User: What chemical problem does this site on the conjugal transfer protein TraJ from Ferrovibrio pose?

Expert: Its helices mix greasy side chains with polar and charged ones. A binder has to cover the greasy patches without stranding polar groups away from water.

User: The binder is a 75-residue minibinder, and these are the sequences.

Target: MPLKNRVLAKFYPTPHDKADLEALAKRTGQSFSELVCRLTSGRQPMAANDKHLIVRDLLRINADLARLGNLMKLILDDESLVLPDGMDFRGLFDSIRETQILLKSKVRELN

Starting binder: SKELLFRLIDIQMRALAALRAFYEGAPEEEVAERMRELNEEAEEVVREFIEEGYLEPEEAGNFFFNFPPFSARRQ

What kind of evidence do we have?

Expert: Every structure and binding effect here is computed, and none is measured. Each candidate is compared with the parent sequence, the best design up to that point.

User: In which direction does swapping E to F at position 28 push predicted binding?

Expert: Sharply downward. Binder E28, in the second helix, only grazes target K73, and phenylalanine finds no lasting partner. Binder F22 also loses target L76. Removing a negative charge near a lysine may be costly, though so faint a contact hardly explains the size of the drop.

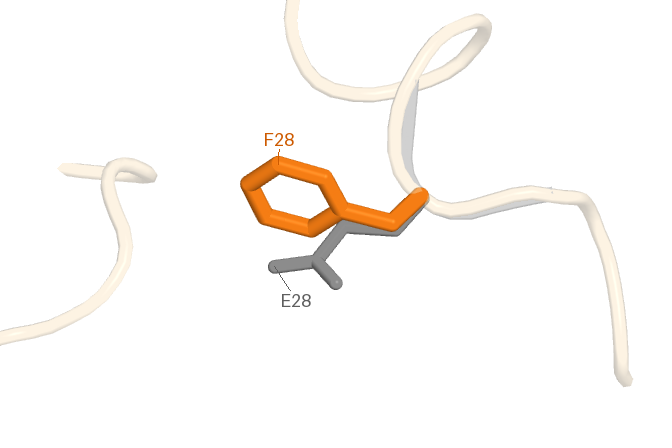
E to F at position 28, with the old binder overlaid on the new pose and no target residue near enough to draw; close-ups show old side chains in gray, new ones in orange and target residues in blue. Only one of the repeated predictions is pictured each time, with dashes for its possible hydrogen bonds; a bond that most other predictions lack is treated as absent in the text.

User: Does N to D at position 66 weaken or strengthen the association?

Expert: It is predicted to weaken it. This binder loop residue keeps its backbone hydrogen bond to target N70, but binder F22 loses target K73. The added charge may unsettle the loop.

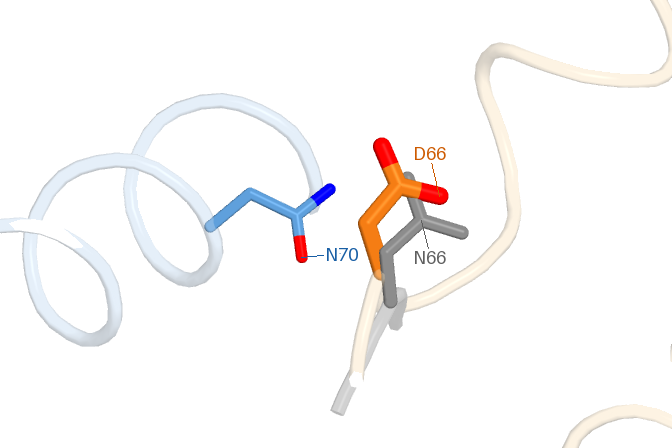
N to D at position 66, beside target N70.

User: Take I to Y at position 9, F to W at 22, Y to L at 23 and N to D at 66 together. Is that the better binder?

Expert: No, it is predicted to be far worse, with no reliable bound arrangement. In the parent sequence, binder I9 lies against target L103 and K104, while binder F22 and Y23 cover the patch around target L76. Several contacts are at stake, so no single swap can be blamed.

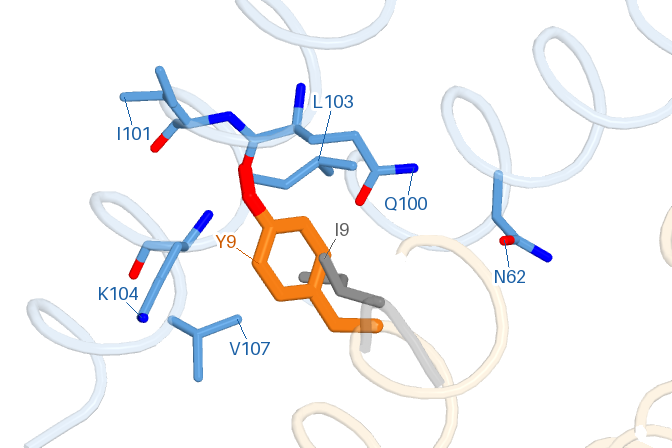
I to Y at position 9, among target N62, Q100, L103, K104 and V107.

User: Would you estimate that Q to E at position 12 improves, impairs or maintains binding?

Expert: It likely improves it. Binder Q12, in the first helix, hydrogen-bonds to the backbone of target N62 and, through its own backbone, to target Q100. Glutamate loses those bonds but still rests against target N62, while the binder's own N62 gains packing with target R67. These contacts don't readily explain the gain. E12 enters the parent sequence.

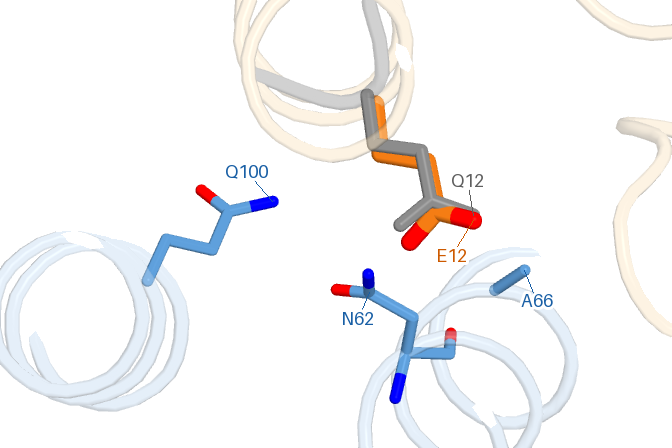
Q to E at position 12, with target N62, A66 and Q100.

User: Which way does N to S at position 66 move binding?

Expert: Steeply downward, in the prediction. Serine keeps both the backbone bond and the packing with target N70, yet binder F22 loses target K73, as it does with aspartate. Perhaps asparagine supports a loop shape that neither replacement holds, though the contacts leave that open.

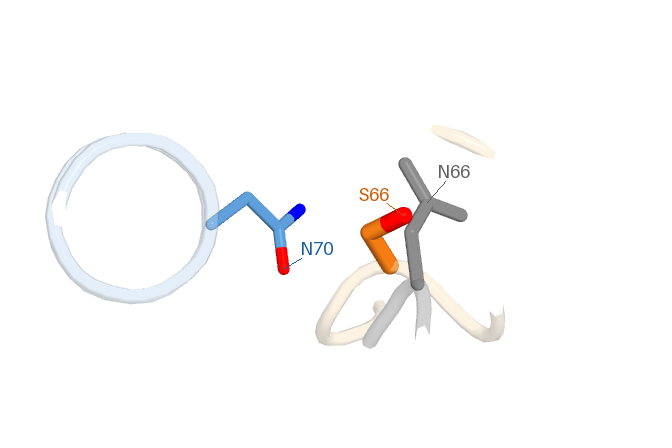
N to S at position 66, beside target N70.

User: What about I to Q at position 9, E to Q at 28, L to I at 55 and E to L at 59: weaker or stronger?

Expert: Much weaker, as modelled, and the binder's placement becomes uncertain. The swaps put a polar group at greasy binder position 9 and reshape binder L55 next to target L59. They also remove the charges that pair binder E28 with target K73 and binder E59 with target R60. Their separate costs are unknown.

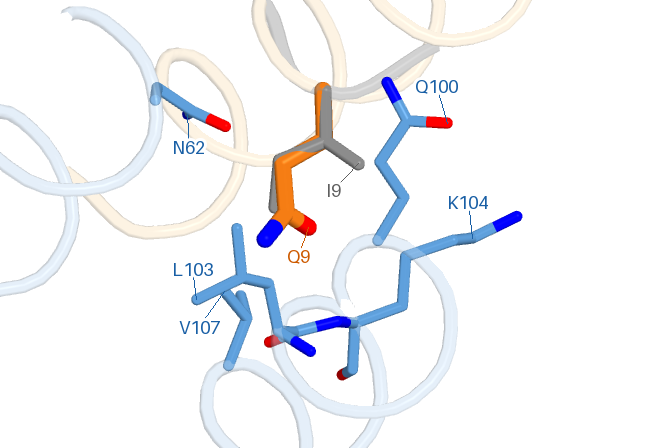
I to Q at position 9, overlaid on the earlier design's pose, near target Q100, L103, K104 and V107.

User: Is the candidate with F to Y at position 63 predicted to bind better?

Expert: No, it is predicted to be far worse. Binder F63, in the third helix, sits against target L59 and A63. Tyrosine keeps that packing and adds a hydrogen bond to the backbone of target L59, but binder E59 loses its salt bridge to target R60. The hydroxyl may cost more to bury than its bond repays.

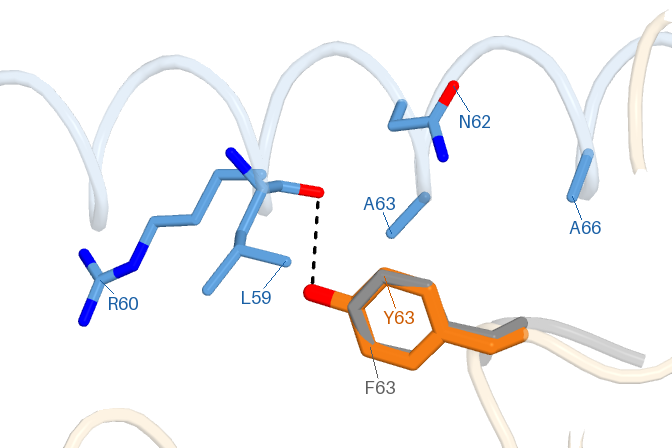
F to Y at position 63, with target L59, R60, N62, A63 and A66.

User: What is your estimate for L to F at position 16?

Expert: It likely improves binding. Binder L16, in the first helix, touches target F93 and I96. Phenylalanine keeps those and also reaches target L65 and G69, while binder L8 and F63 gain contact with target N62. The ring plausibly fills space beside the glycine that leucine leaves empty. F16 is carried forward.

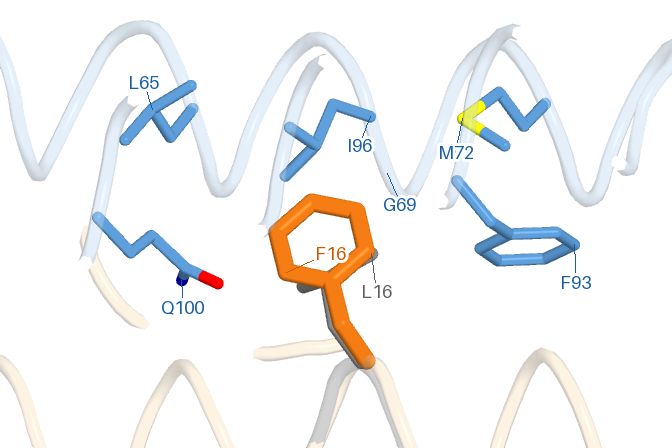
L to F at position 16, among target L65, G69, M72, F93 and I96.

User: Where does F to I at position 49 send predicted binding?

Expert: Downward. Either side chain reaches from the binder's second helix to target L59. With isoleucine, however, binder L5 loses target L58 and binder L8 loses target N62, and a new salt bridge from binder E59 to target R56 doesn't compensate. The larger ring may brace the neighbouring packing.

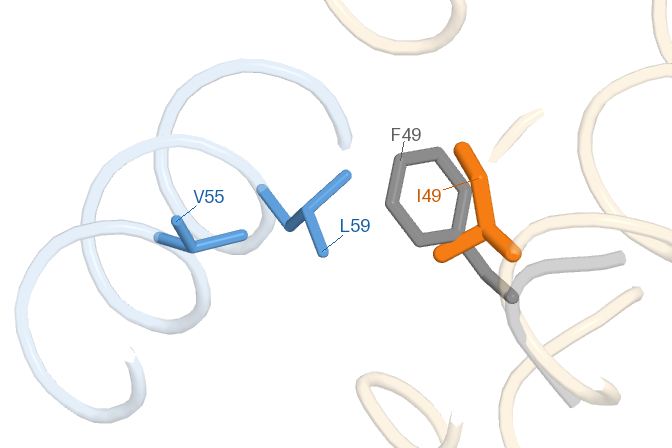
F to I at position 49, near target V55 and L59.

User: Do F to Y at position 22, E to L at 52, P to I at 68 and F to K at 70 together weaken or strengthen the association?

Expert: They are predicted to strengthen it. Binder Y22 retains the ring's contacts with target K73 and L76 and adds a hydrogen bond to target D77. Binder positions 68 and 70, previously without stable partners, now engage: the I68 backbone bonds to target K73, and K70 lies against target D77. Position 52 stays out of steady contact. Polar partners seem to suit this charged edge, but the credit belongs to the set, and the whole set joins the parent sequence.

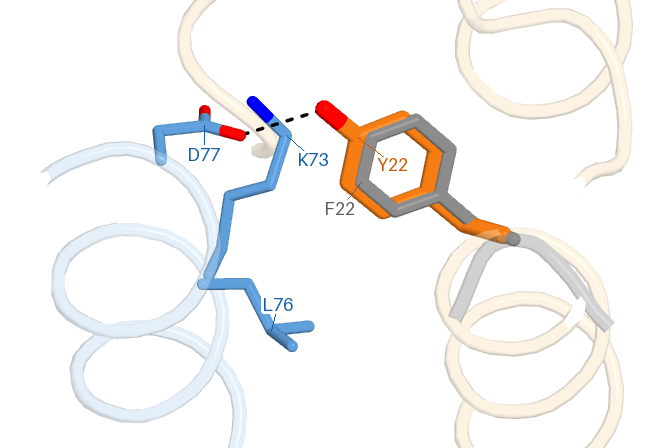
F to Y at position 22, with target K73, L76 and D77.

User: Does F to Y at position 64 make a better binder?

Expert: No, the prediction is comparable. This binder loop residue bonds to target N70 through its backbone with either ring, which may be why the hydroxyl matters little. Binder R73 gains a hydrogen bond to the backbone of target L74 without a clear benefit, so F64 stays.

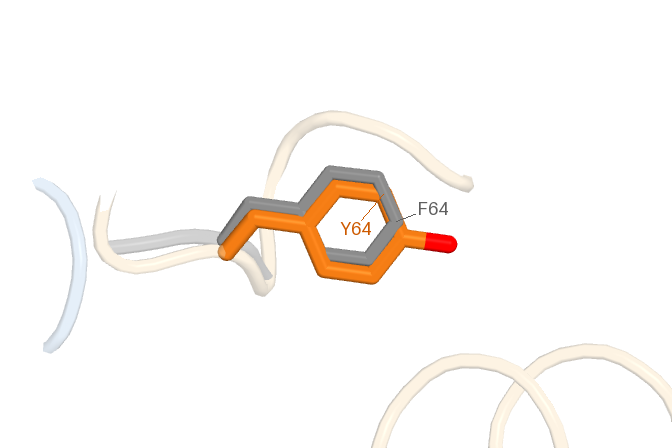
F to Y at position 64, with no target residue near enough to draw.

User: How would you rate E to L at position 12, F to Q at 16, F to N at 63 and F to E at 65 combined?

Expert: They likely impair binding severely, and no trustworthy complex emerges. Binder E12 normally meets target N62, and the replaced rings cover target L59, A63, L65, A66, G69, F93 and I96. Polar replacements probably strip away much of the greasy core, although no swap is tested alone.

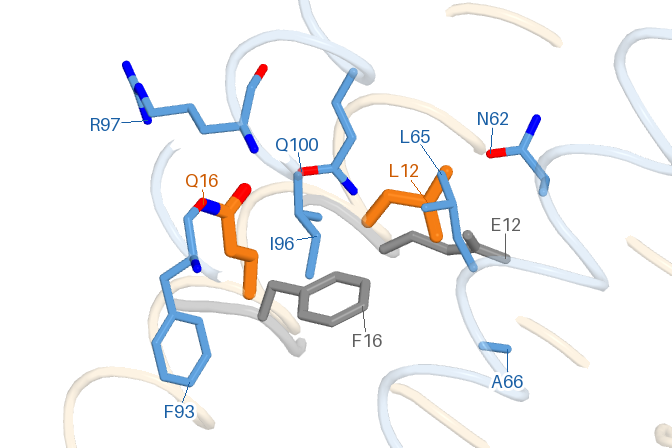
F to Q at position 16 and E to L at position 12, overlaid on the earlier design's pose, near target N62, L65, F93, I96 and Q100.

User: In which direction does L to K at position 55 take binding?

Expert: Far downward, by the prediction. Binder L55 reaches from a loop onto target L59, whereas lysine holds no lasting contact. Binder E56 gains a salt bridge with target R56, but binder N66 loses packing with target N70. A charged group appears to be a poor substitute for leucine against leucine.

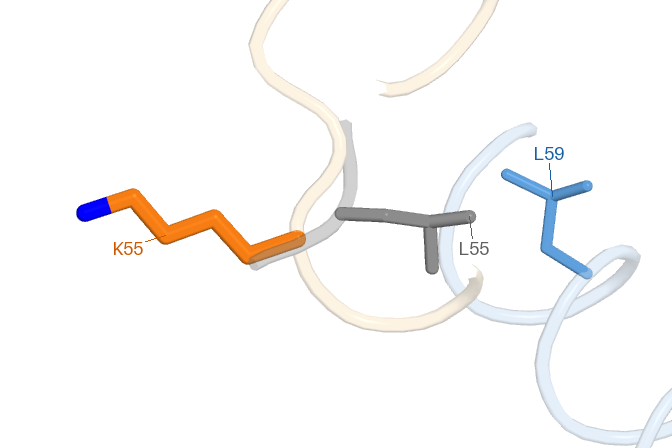
L to K at position 55, near target L59.

User: Does Y to L at position 23, on its own, weaken or strengthen the association?

Expert: It weakens it in the model. Binder Y23, late in the first helix, spans target L76, F89 and F93. Leucine no longer reaches target F89, which suggests that this patch needs reach as well as greasiness.

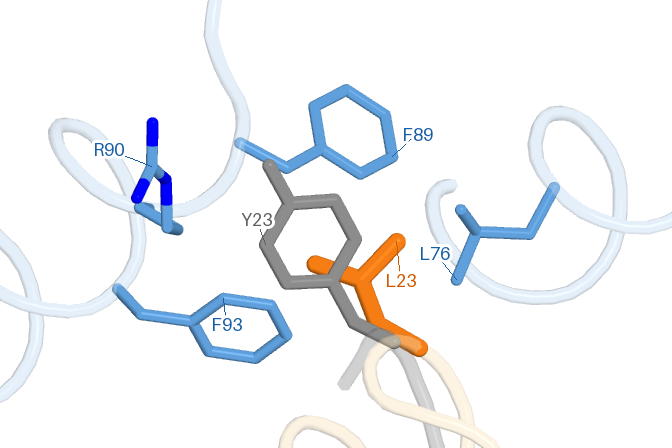
Y to L at position 23, with target L76, F89, R90 and F93.

User: Is a candidate with L to F at position 5, F to V at 63, P to K at 69 and K to R at 70 predicted to be better?

Expert: No, it is predicted to be much worse. Binder F5 keeps target L58, L59 and V107 but loses target V55. Binder V63 gives up target L59 and N62 and only brushes target A63. Binder position 69 loses its faint touch on target K73, and position 70 lets go of target D77. The losses are widespread and can't be pinned on one swap.

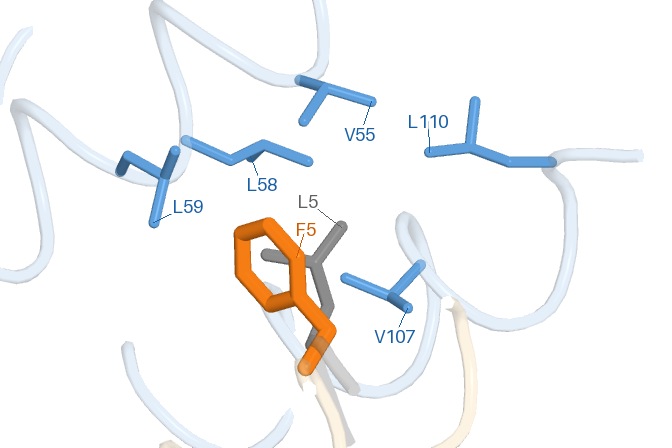
L to F at position 5, among target V55, L58, L59, V107 and L110.

User: Does L to W at position 19 seem likely to improve, impair or maintain binding?

Expert: It likely impairs it. Binder L19, in the first helix, fits against target G69, K73 and F93. Tryptophan keeps these and adds target N70, so lost packing isn't the explanation. Crowding is possible, and binder R73 now sits near the like-charged target K73, though it also pairs with target D77.

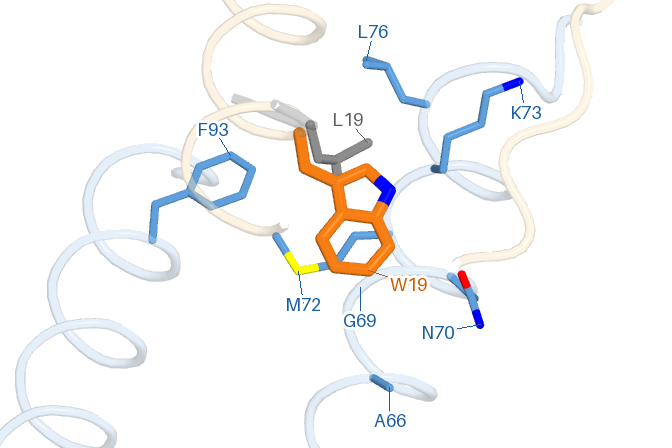
L to W at position 19, among target G69, N70, K73, L76 and F93.

User: Which way does E to P at position 12 push predicted binding?

Expert: Downward. Proline trades glutamate's contact with target N62 for a backbone bond to target Q100. Nearby packing shifts, with binder L8 gaining target L59 and binder L5 losing it. Proline lacks the amide hydrogen that a helix uses, so it may distort the binder's first helix.

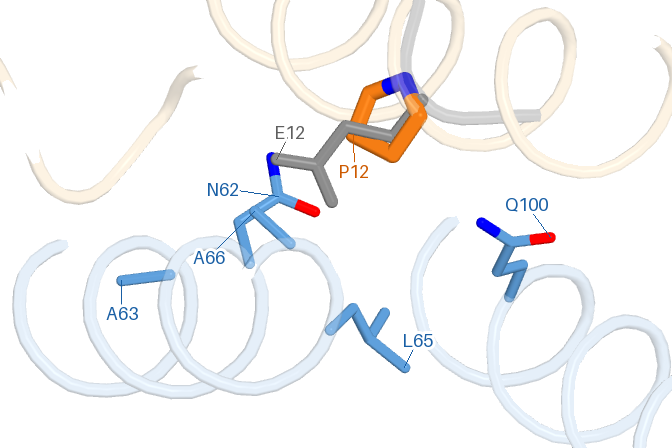
E to P at position 12, with target N62, A63, L65, A66 and Q100.

User: Which design comes out best overall?

Expert: The one carrying E12, F16, Y22, L52, I68 and K70. It is predicted to bind far better than the starting binder, with a confidently modelled interface.

Final binder: SKELLFRLIDIEMRAFAALRAYYEGAPEEEVAERMRELNEEAEEVVREFIELGYLEPEEAGNFFFNFIPKSARRQ

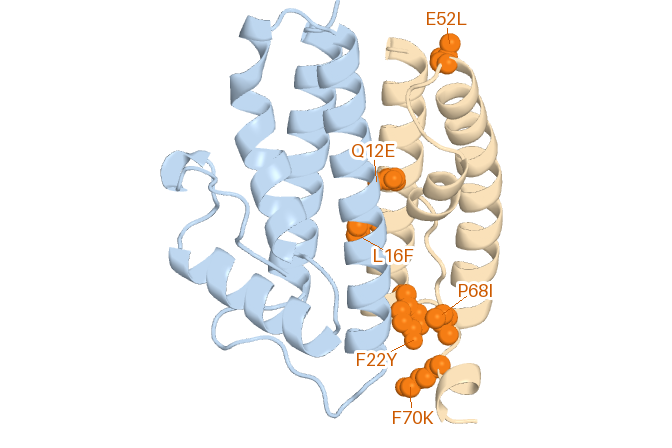
The whole final complex, with the target in pale blue, the binder in pale orange and side chains that differ from the start as orange spheres.

User: So what does this target want from a binder?

Expert: The predictions favor a long, largely greasy helical face. Binder L5, F6 and I9 cover the region around target V107, though none is tested alone. Further along, the preferences are glutamate at binder position 12, phenylalanine at 16 against target L65, G69, F93 and I96, leucine over tryptophan at 19, and tyrosine at 23 to reach target F89.

Around target L59, they favor the nonpolar binder residues F49, L55 and F63. Beside target N70, binder position 66 prefers asparagine, while 64 accepts phenylalanine or tyrosine. At the charged edge formed by target K73 and D77, they favor keeping binder E28 and adding Y22, I68 and K70, which are supported only as a group with L52.

They argue against proline at binder position 12, smaller side chains at 23 or 49, lysine at 55 and a hydroxyl at 63. An added contact or hydrogen bond counts only if the surrounding interface accommodates it.